Mutating a nanobody against N-(5'-phosphoribosyl)anthranilate isomerase

The starting design is a nanobody that sits across a helix and a neighbouring patch of bacterial N-(5'-phosphoribosyl)anthranilate isomerase, using its CDRs and part of its framework. All structures and outcomes here are computed predictions, with nothing measured at the bench.

Target sequence: MIVQIYSMTSVADAVATANAGADLIGVVVGETGLVPEAIEGRMAREILAAIRPRARGVALSLSDDRDEICGMVDQVEPDVLHIAAREIDPEDCAWIRTRVAPVRLLRAIAVRAGETLTEVRAHQDCVDYLMLDSGAKGLPFSGVGGETHDWTICRSVVDLTHAPVILAGGLSAENVEQAIAAVKPWGVDSFTHTDIPGQRGKKDLARVRAFIAAALRGFAAIL

Starting nanobody: QVQLQESGGGLVQPGGSLRLSCAASGSLSSLLAVGWYRQPPGKQREWVATIAQSGKTYYADSVKGRFAISRDNAKNTVYLQMNDLKPEDTAVYYCNALYRREQSWGQGTQVTVSS

Predicted starting complex, target first:
């Protein structure tokens, strides 16, 4: 059972989120302005070093260039590499895993009618973890306002695969217990619904704590 | 569990060649990837080369053009041909295989490049 919180842009938010009990804490690594939450590799390295050993660090790359992805891992030294670009196919994932060992690989799969199960089958053996996300291009966030997605498809994925699955996409303290009951995932992710309203990239610690508490209740109930 | 055994290491002069072998306990065709790593004296282990299930090969910049990774599925063995060896290539060389979501490591074989 895992609780993941995205995305950190400061050491202070990351440490507070780790102290609140998050298991995985994510950063988006990239050029300033790529997305509002993007931070450069030096800041990402600093954030992820500060949360150990209380939490493990996740570094998301939006790149479709395998060498660029691996170079980011060398600079940031995350515990988990999160890959979003569809252009990174299962064979590339297998190579990346050997190249960055012992860093674990998290592969984002977008939830789309008719495609999700095929993508899971293609990736499930070449990565350490899968993440199901309603966000476009496998991003950990769903844009303004957050959205939920078809949990029936996500439950089918969990029933199909032996790989650990993190459920993402529009999860909040108000819906995560229901999502866990419906999907029975290995973990859950929150992003926009744990930000200070209107301030992307800045965490609201009360919302973070509420999300974690609700997720723990949800996991306890499905044991 | 895939078991891996490296061999072919030894002492060689600069400019020389060696071929390392990595024998696998199971079928190579079931492995998603096989890689070579090395640990120079007093340094962290570093990636050298990978051969994917399809046969596609990948190399670290420091060895590109000098090293060649290949495999023989009939013998369940992956090879690392090392040419134009340099003193900085001195290391324990390890084989690594990716089977499903698991990685397996061999015991290592010593390569020493010295005049």

Numbering is sequential along each chain and follows no antibody scheme. The binder's CDR2 and its framework residues Tyr37 and Trp47 lie along the target helix that carries Glu91, Trp95, Thr98 and Arg99. CDR3 reaches from target Ala94 and Arg97 across to the patch around Asp125, where CDR1 joins it. Each trial starts from the parent sequence, meaning the best design so far, and is compared with it.

Trial 1 changes leucine 98 to aspartate and arginine 101 to lysine, both in CDR3. The leucine rests on target Ala94 and Arg97, while the arginine hydrogen bonds to Arg97, Asp125 and His162 and lies against Ala163 and Pro164. The modelled interface deteriorates sharply, and the nanobody can no longer be placed reliably. Burying a charge or shortening the arginine could each be costly, but the pair cannot be separated.

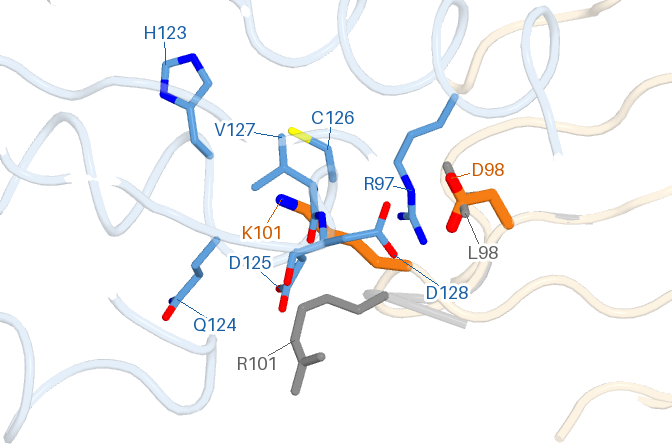
Leucine 98 to aspartate and arginine 101 to lysine are overlaid on the parent pose, with old side chains gray, new ones orange and target residues, including Arg97 and Asp125, blue. These views use one predicted model apiece and draw its polar contacts as dashes; the description keeps to bonds found in a majority of the models.

Trial 2 takes lysine 56 to tyrosine in CDR2, where the lysine sits near another positive charge, target Arg66. The result is a large deterioration, with no dependable pose. Removing a like-charge pairing sounds helpful, and the contacts do not explain why this substitution fares so badly.

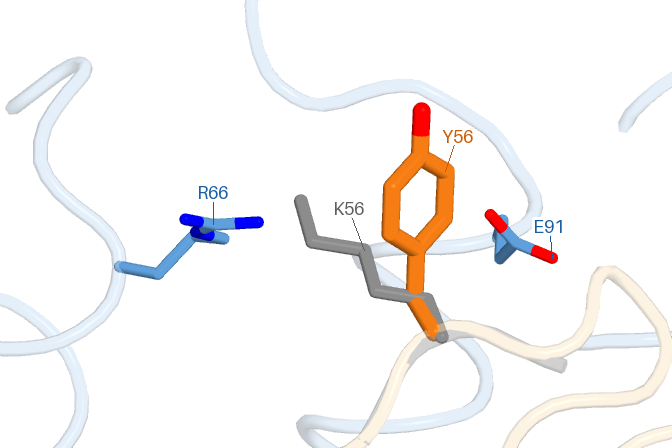
Lysine 56 to tyrosine is overlaid on the parent pose near target Arg66 and Glu91.

Trial 3 makes the CDR3 mutations arginine 100 to asparagine and glutamine 103 to leucine. The arginine lies against target Asp125 and hydrogen bonds through its backbone to Arg97, while the glutamine only grazes Arg97 and Ala101. The modelled interface improves greatly, and this becomes the parent sequence. Binder Leu103 now packs against target Arg97, and Asn100 just brushes Asp125. Elsewhere, binder Tyr37 gains a hydrogen bond to the target's Arg99 backbone and Leu98 reaches target Cys126, although binder Arg101 loses its backbone bond to Arg97. Leucine plausibly suits the aliphatic stem of Arg97, but either mutation could be responsible.

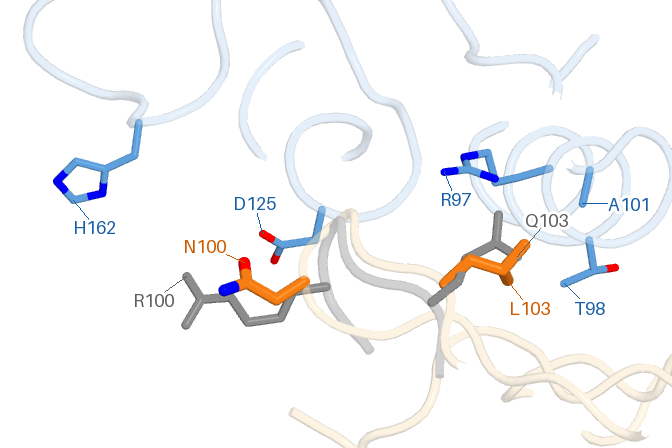
Arginine 100 to asparagine and glutamine 103 to leucine appear with target Arg97, Ala101 and Asp125.

Trial 4 combines tyrosine 58 to phenylalanine in CDR2 with leucine 98 to phenylalanine. The tyrosine leans on target Trp95, and the leucine sits among Ala94, Arg97 and Cys126. Here the modelled interface deteriorates severely, leaving the placement uncertain. A ring may be too bulky for the leucine's niche, and the missing tyrosine hydroxyl may also matter.

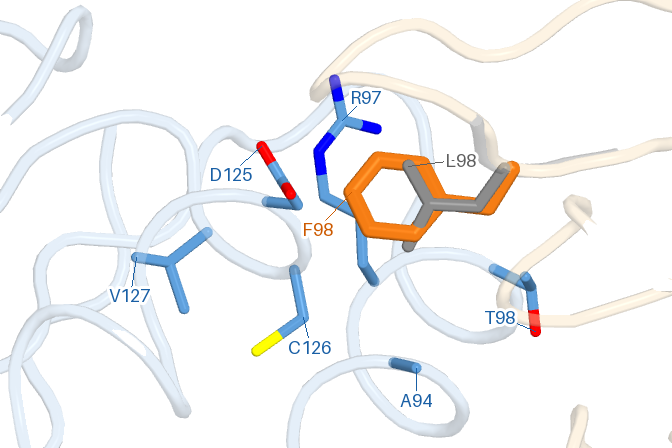
Leucine 98 to phenylalanine is shown among target Ala94, Arg97 and Cys126.

Trial 5 pairs glutamine 53 to glutamate in CDR2 with leucine 98 to aspartate. The glutamine skims target Glu91, and the leucine occupies the niche just described. A steep deterioration follows, and no convincing pose emerges. Aspartate would put a charge where nonpolar packing was, while glutamate could be repelled by Glu91, so both are suspects.

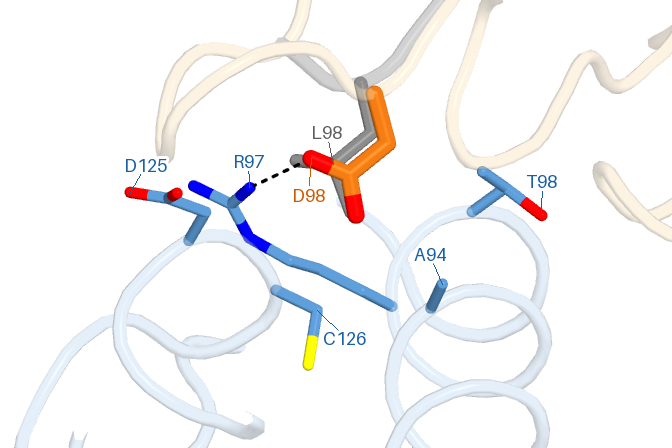
Leucine 98 to aspartate is drawn with target Ala94, Arg97, Asp125 and Cys126.

Trial 6 changes threonine 50 to isoleucine in CDR2 and asparagine 96 to glutamate in CDR3. The threonine contacts target Trp95 and hydrogen bonds to Thr98, which the asparagine scarcely reaches. The modelled interface deteriorates greatly, with no trustworthy placement. Isoleucine has no hydroxyl to offer Thr98, and glutamate may be poorly solvated so near the helix.

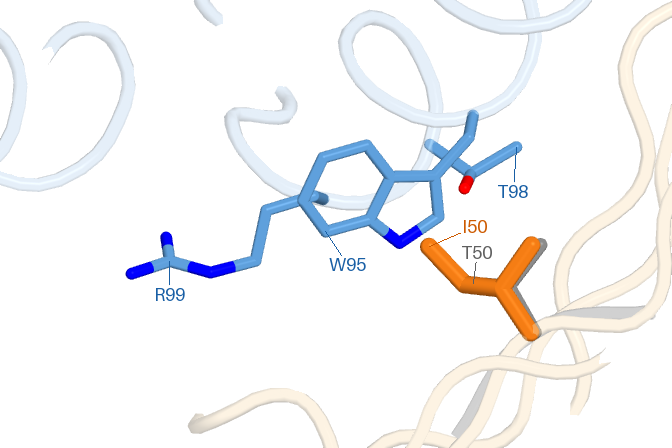
Threonine 50 to isoleucine is overlaid on the parent pose beside target Trp95, Thr98 and Arg99.

Trial 7 introduces leucine 98 to glutamate and arginine 101 to tryptophan. The leucine touches target Ala94, Arg97 and Cys126. In this parent the arginine lies along Gln124, Asp125, Val127 and Ala163, and shares a backbone hydrogen bond with Asp125. The deterioration is large and the pose unresolved. Glutamate probably suits the leucine's site poorly, and a rigid indole may not follow the arginine's path over this partly acidic surface.

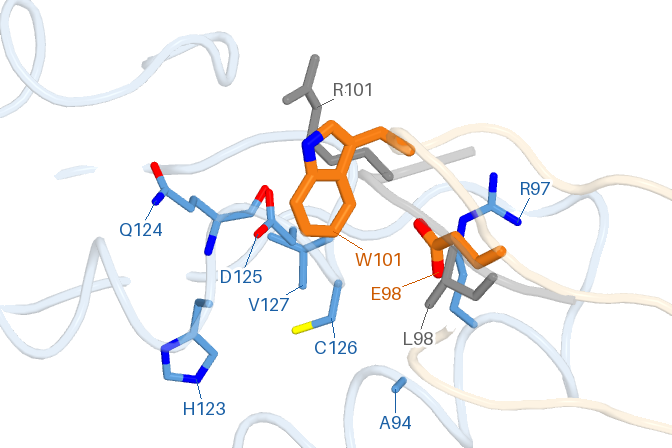
Leucine 98 to glutamate and arginine 101 to tryptophan are overlaid on the parent pose near target Arg97, Gln124 and Asp125.

Trial 8 makes tyrosine 58 to phenylalanine alone, at the ring that rests on target Trp95. The modelled interface deteriorates. Phenylalanine still meets Trp95, so the contacts offer no clear explanation. Since only the hydroxyl is removed, it may be useful near the polar target residues around the tryptophan.

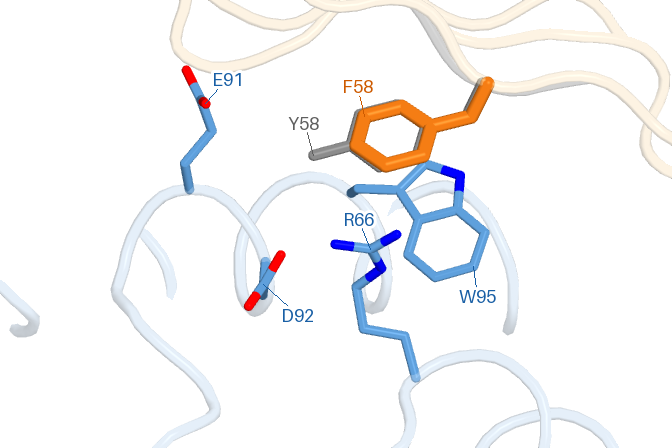
Tyrosine 58 to phenylalanine appears with target Arg66, Glu91, Asp92 and Trp95.

Trial 9 takes tyrosine 58 to proline and tyrosine 99 to lysine. The former contacts target Trp95, while the latter, in CDR3, has no lasting target contact. Together they make the modelled interface deteriorate sharply. Proline still touches Trp95, and the lysine finds no steady partner. Proline offers less surface and may distort the backbone, though an effect of the lysine on CDR3 cannot be excluded.

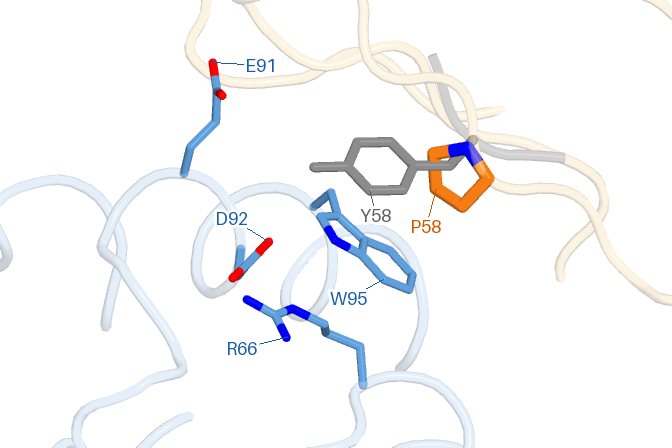
Tyrosine 58 to proline is shown near target Asp92 and Trp95.

Trial 10 changes leucine 28 to valine, at a CDR1 position with no consistent target contact. The modelled interface is essentially unchanged, and the parent sequence stays. Valine also makes no steady contact, which probably explains the tolerance. Binder Ser54 loses its backbone hydrogen bond to target Glu91 at little apparent cost.

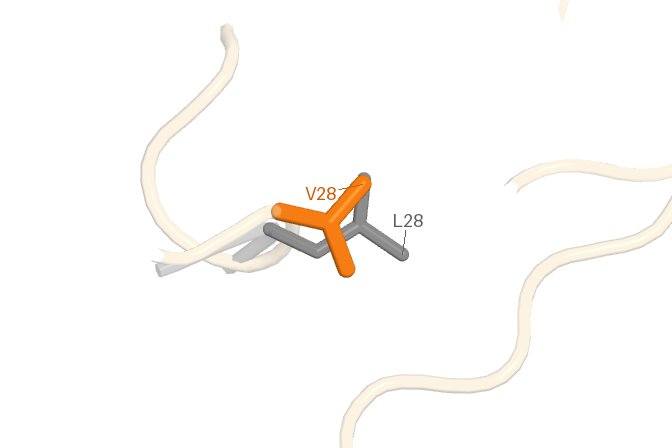
Leucine 28 to valine is shown with no target residue close enough to draw.

Trial 11 combines tyrosine 58 to glutamine with leucine 103 to glutamine, replacing side chains that rest on target Trp95 and Arg97 respectively. The modelled interface deteriorates heavily, and the nanobody has no well-defined position. Both mutations exchange packing surface for a flexible amide, which likely loosens the modelled hold on the helix.

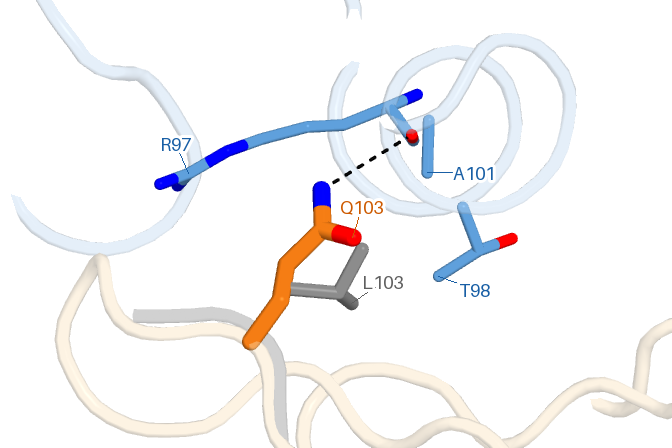
Leucine 103 to glutamine is drawn beside target Arg97, Thr98 and Ala101.

Trial 12 makes leucine 32 to threonine in CDR1 and tyrosine 58 to isoleucine. The leucine covers target Asp125 and Cys126, and the tyrosine meets Trp95. The outcome is a large deterioration without a reliable pose. Both replacements are shorter and branch near the backbone, so they may fail to reach those partners.

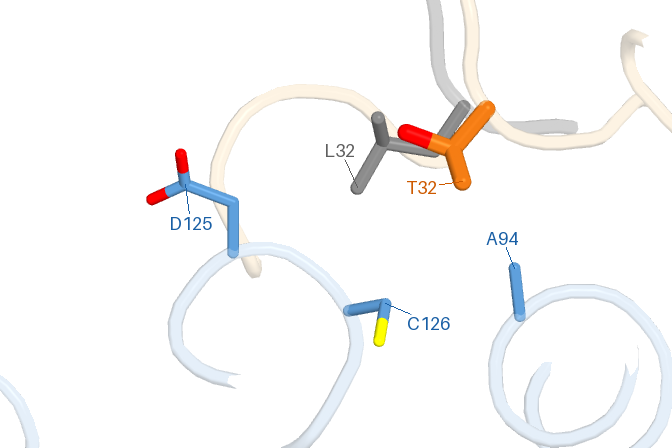
Leucine 32 to threonine appears with target Ala94, Asp125 and Cys126.

Trial 13 changes leucine 32 to glycine and leucine 103 to alanine. The first leucine lies on target Asp125 and Cys126, the second on Arg97. The modelled interface deteriorates greatly. The nanobody adopts a different pose, in which its Gly32 grazes the target's Thr32 and its Ala103 has no stable contact. This suggests that one or both leucines help fix the original placement.

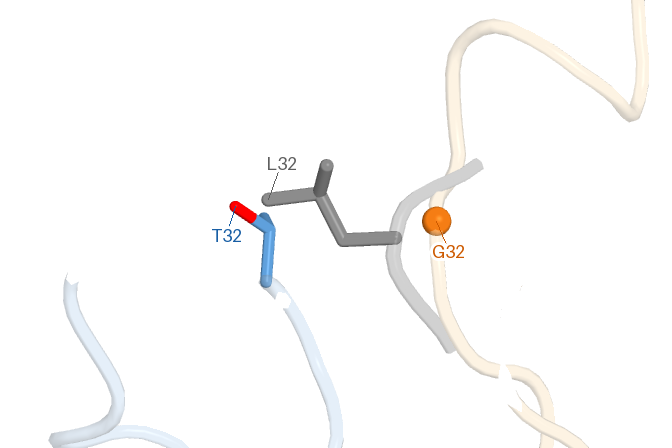
Leucine 32 to glycine is shown near target Thr32, with the parent binder overlaid on the variant's pose.

Trial 14 pairs glutamine 53 to asparagine with glutamate 102 to isoleucine. The glutamine lightly touches target Glu91, and the glutamate, in CDR3, has no steady partner. The modelled interface improves, and both mutations join the parent sequence. Asparagine still only skims Glu91 and isoleucine makes no lasting contact, but binder Thr50 now packs against target Thr98. The mutated residues' own contacts do not explain the gain, which might come from altered loop shape or reduced negative charge.

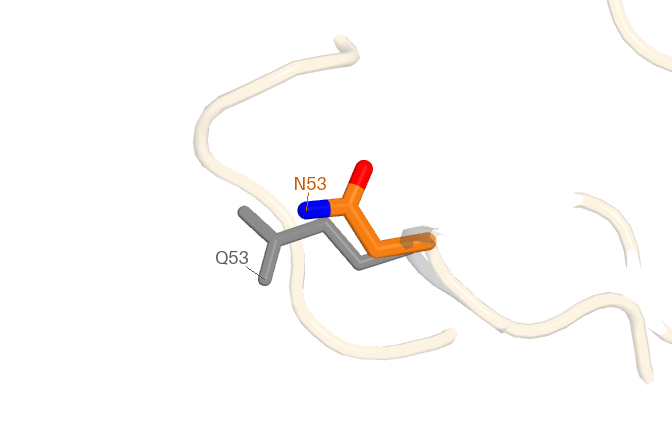
Glutamine 53 to asparagine is shown with no target residue within drawing range.

Trial 15 takes asparagine 100 to threonine and leucine 103 to valine. The asparagine brushes target Asp125, while the leucine in this parent lies against both Arg97 and Thr98. A severe deterioration results, and the pose becomes uncertain. Valine may be too short to reach the helix, or the added beta-branching may reshape CDR3.

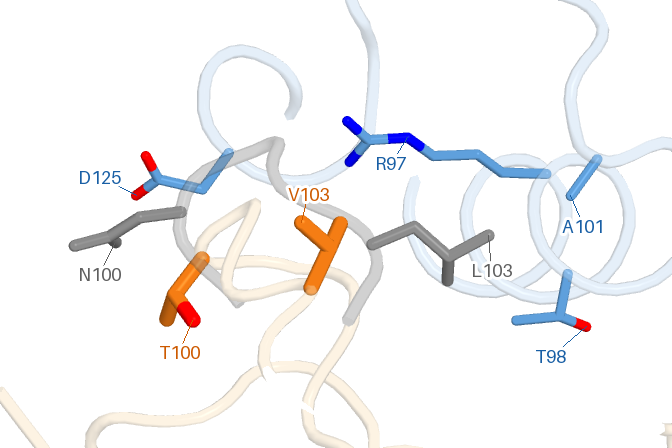
Asparagine 100 to threonine and leucine 103 to valine appear with target Arg97, Thr98 and Asp125.

Trial 16 applies tyrosine 58 to phenylalanine to the current parent, where the tyrosine still leans on target Trp95. The modelled interface deteriorates sharply, more than it does in trial 8. The ring keeps its contact, but binder Thr50 no longer packs against target Thr98. Losing the hydroxyl is unfavorable in both backgrounds, perhaps because it subtly affects how CDR2 is seated.

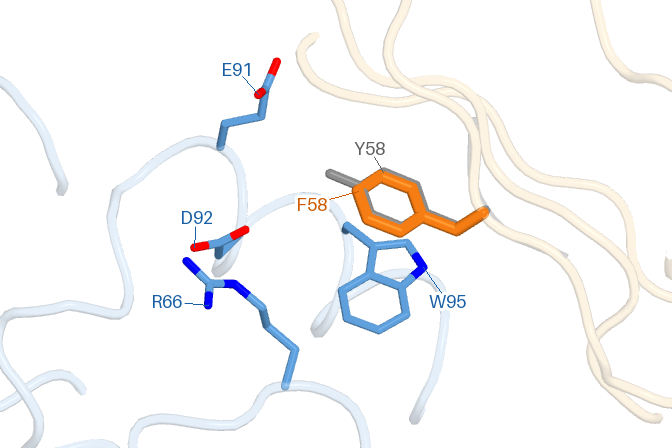
Tyrosine 58 to phenylalanine is drawn among target Arg66, Glu91, Asp92 and Trp95.

Trial 17 combines serine 54 to proline in CDR2 with leucine 103 to glycine. The serine hydrogen bonds to target Glu91 through both backbone and side chain, and the leucine contacts Arg97 and Thr98. The modelled interface deteriorates greatly, with no credible placement. Proline has neither an amide hydrogen nor a hydroxyl to donate, and glycine has no side chain to pack, so either could account for it.

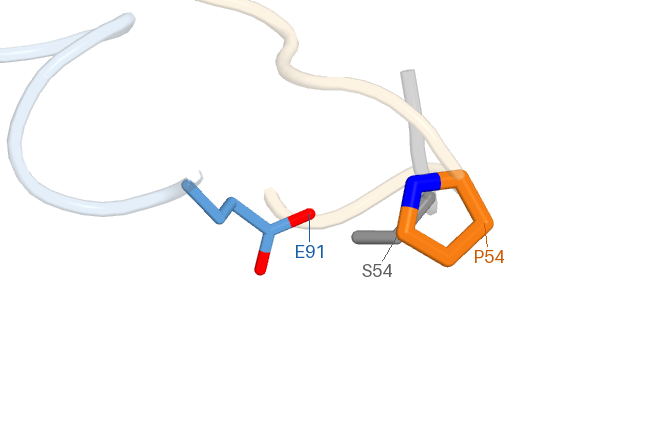
Serine 54 to proline is overlaid on the parent pose next to target Glu91.

Trial 18 changes alanine 52 to valine in CDR2, where the alanine sits against target Glu91. The modelled interface improves, and the mutation is kept. Valine retains the Glu91 contact and also reaches Trp95. The gain belongs to this mutation alone, most likely because its extra methyl groups fill space beside the indole ring.

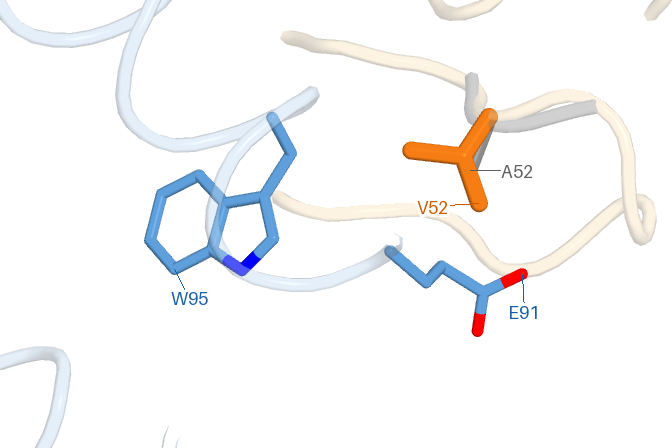
Alanine 52 to valine is shown with target Glu91 and Trp95.

The best design is the one from trial 18, whose modelled interface is confidently predicted and greatly improved over the start. It carries alanine 52 to valine, glutamine 53 to asparagine, arginine 100 to asparagine, glutamate 102 to isoleucine and glutamine 103 to leucine.

Final nanobody: QVQLQESGGGLVQPGGSLRLSCAASGSLSSLLAVGWYRQPPGKQREWVATIVNSGKTYYADSVKGRFAISRDNAKNTVYLQMNDLKPEDTAVYYCNALYNRILSWGQGTQVTVSS

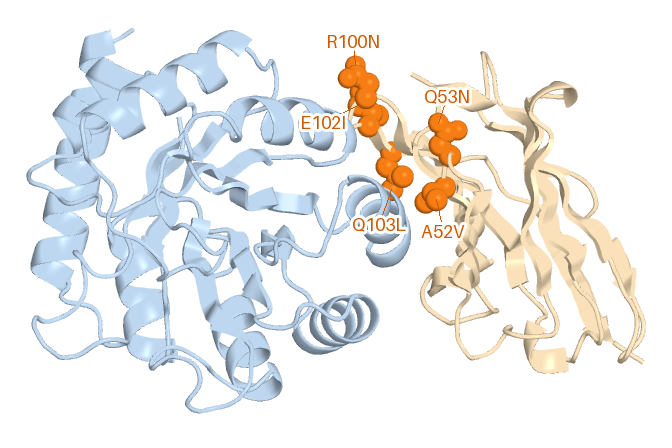
The whole final complex shows the target in pale blue and the binder in pale orange, with side chains that differ from the start as orange spheres.

Against this target, the predictions favor close packing along the helix, supported by hydrogen bonds. Target Trp95 is surrounded by binder Trp47, Thr50, Val52 and Tyr58. The cleanest evidence, from single mutations, favors valine over alanine at binder position 52, tyrosine over phenylalanine at 58, and lysine over tyrosine at nearby 56. Hydroxyl-bearing residues supply polar contacts: binder Ser54 to target Glu91, Thr50 to target Thr98, and Tyr37 to the backbone at the helix's end.

Across the rest of the site, the predictions favor leucine-sized nonpolar side chains at binder positions 32, 98 and 103, covering target Ala94, Arg97, Asp125 and Cys126, with binder Arg101 stretched along the Asp125 patch. Those positions change only alongside others, so their individual importance is less certain. The changes to avoid, as modelled, are an acid or a bulky ring at binder position 98, shorter or more polar residues at 32 and 103, replacement of Arg101 or Tyr58, and removal of the hydrogen bond donors at 50 and 54.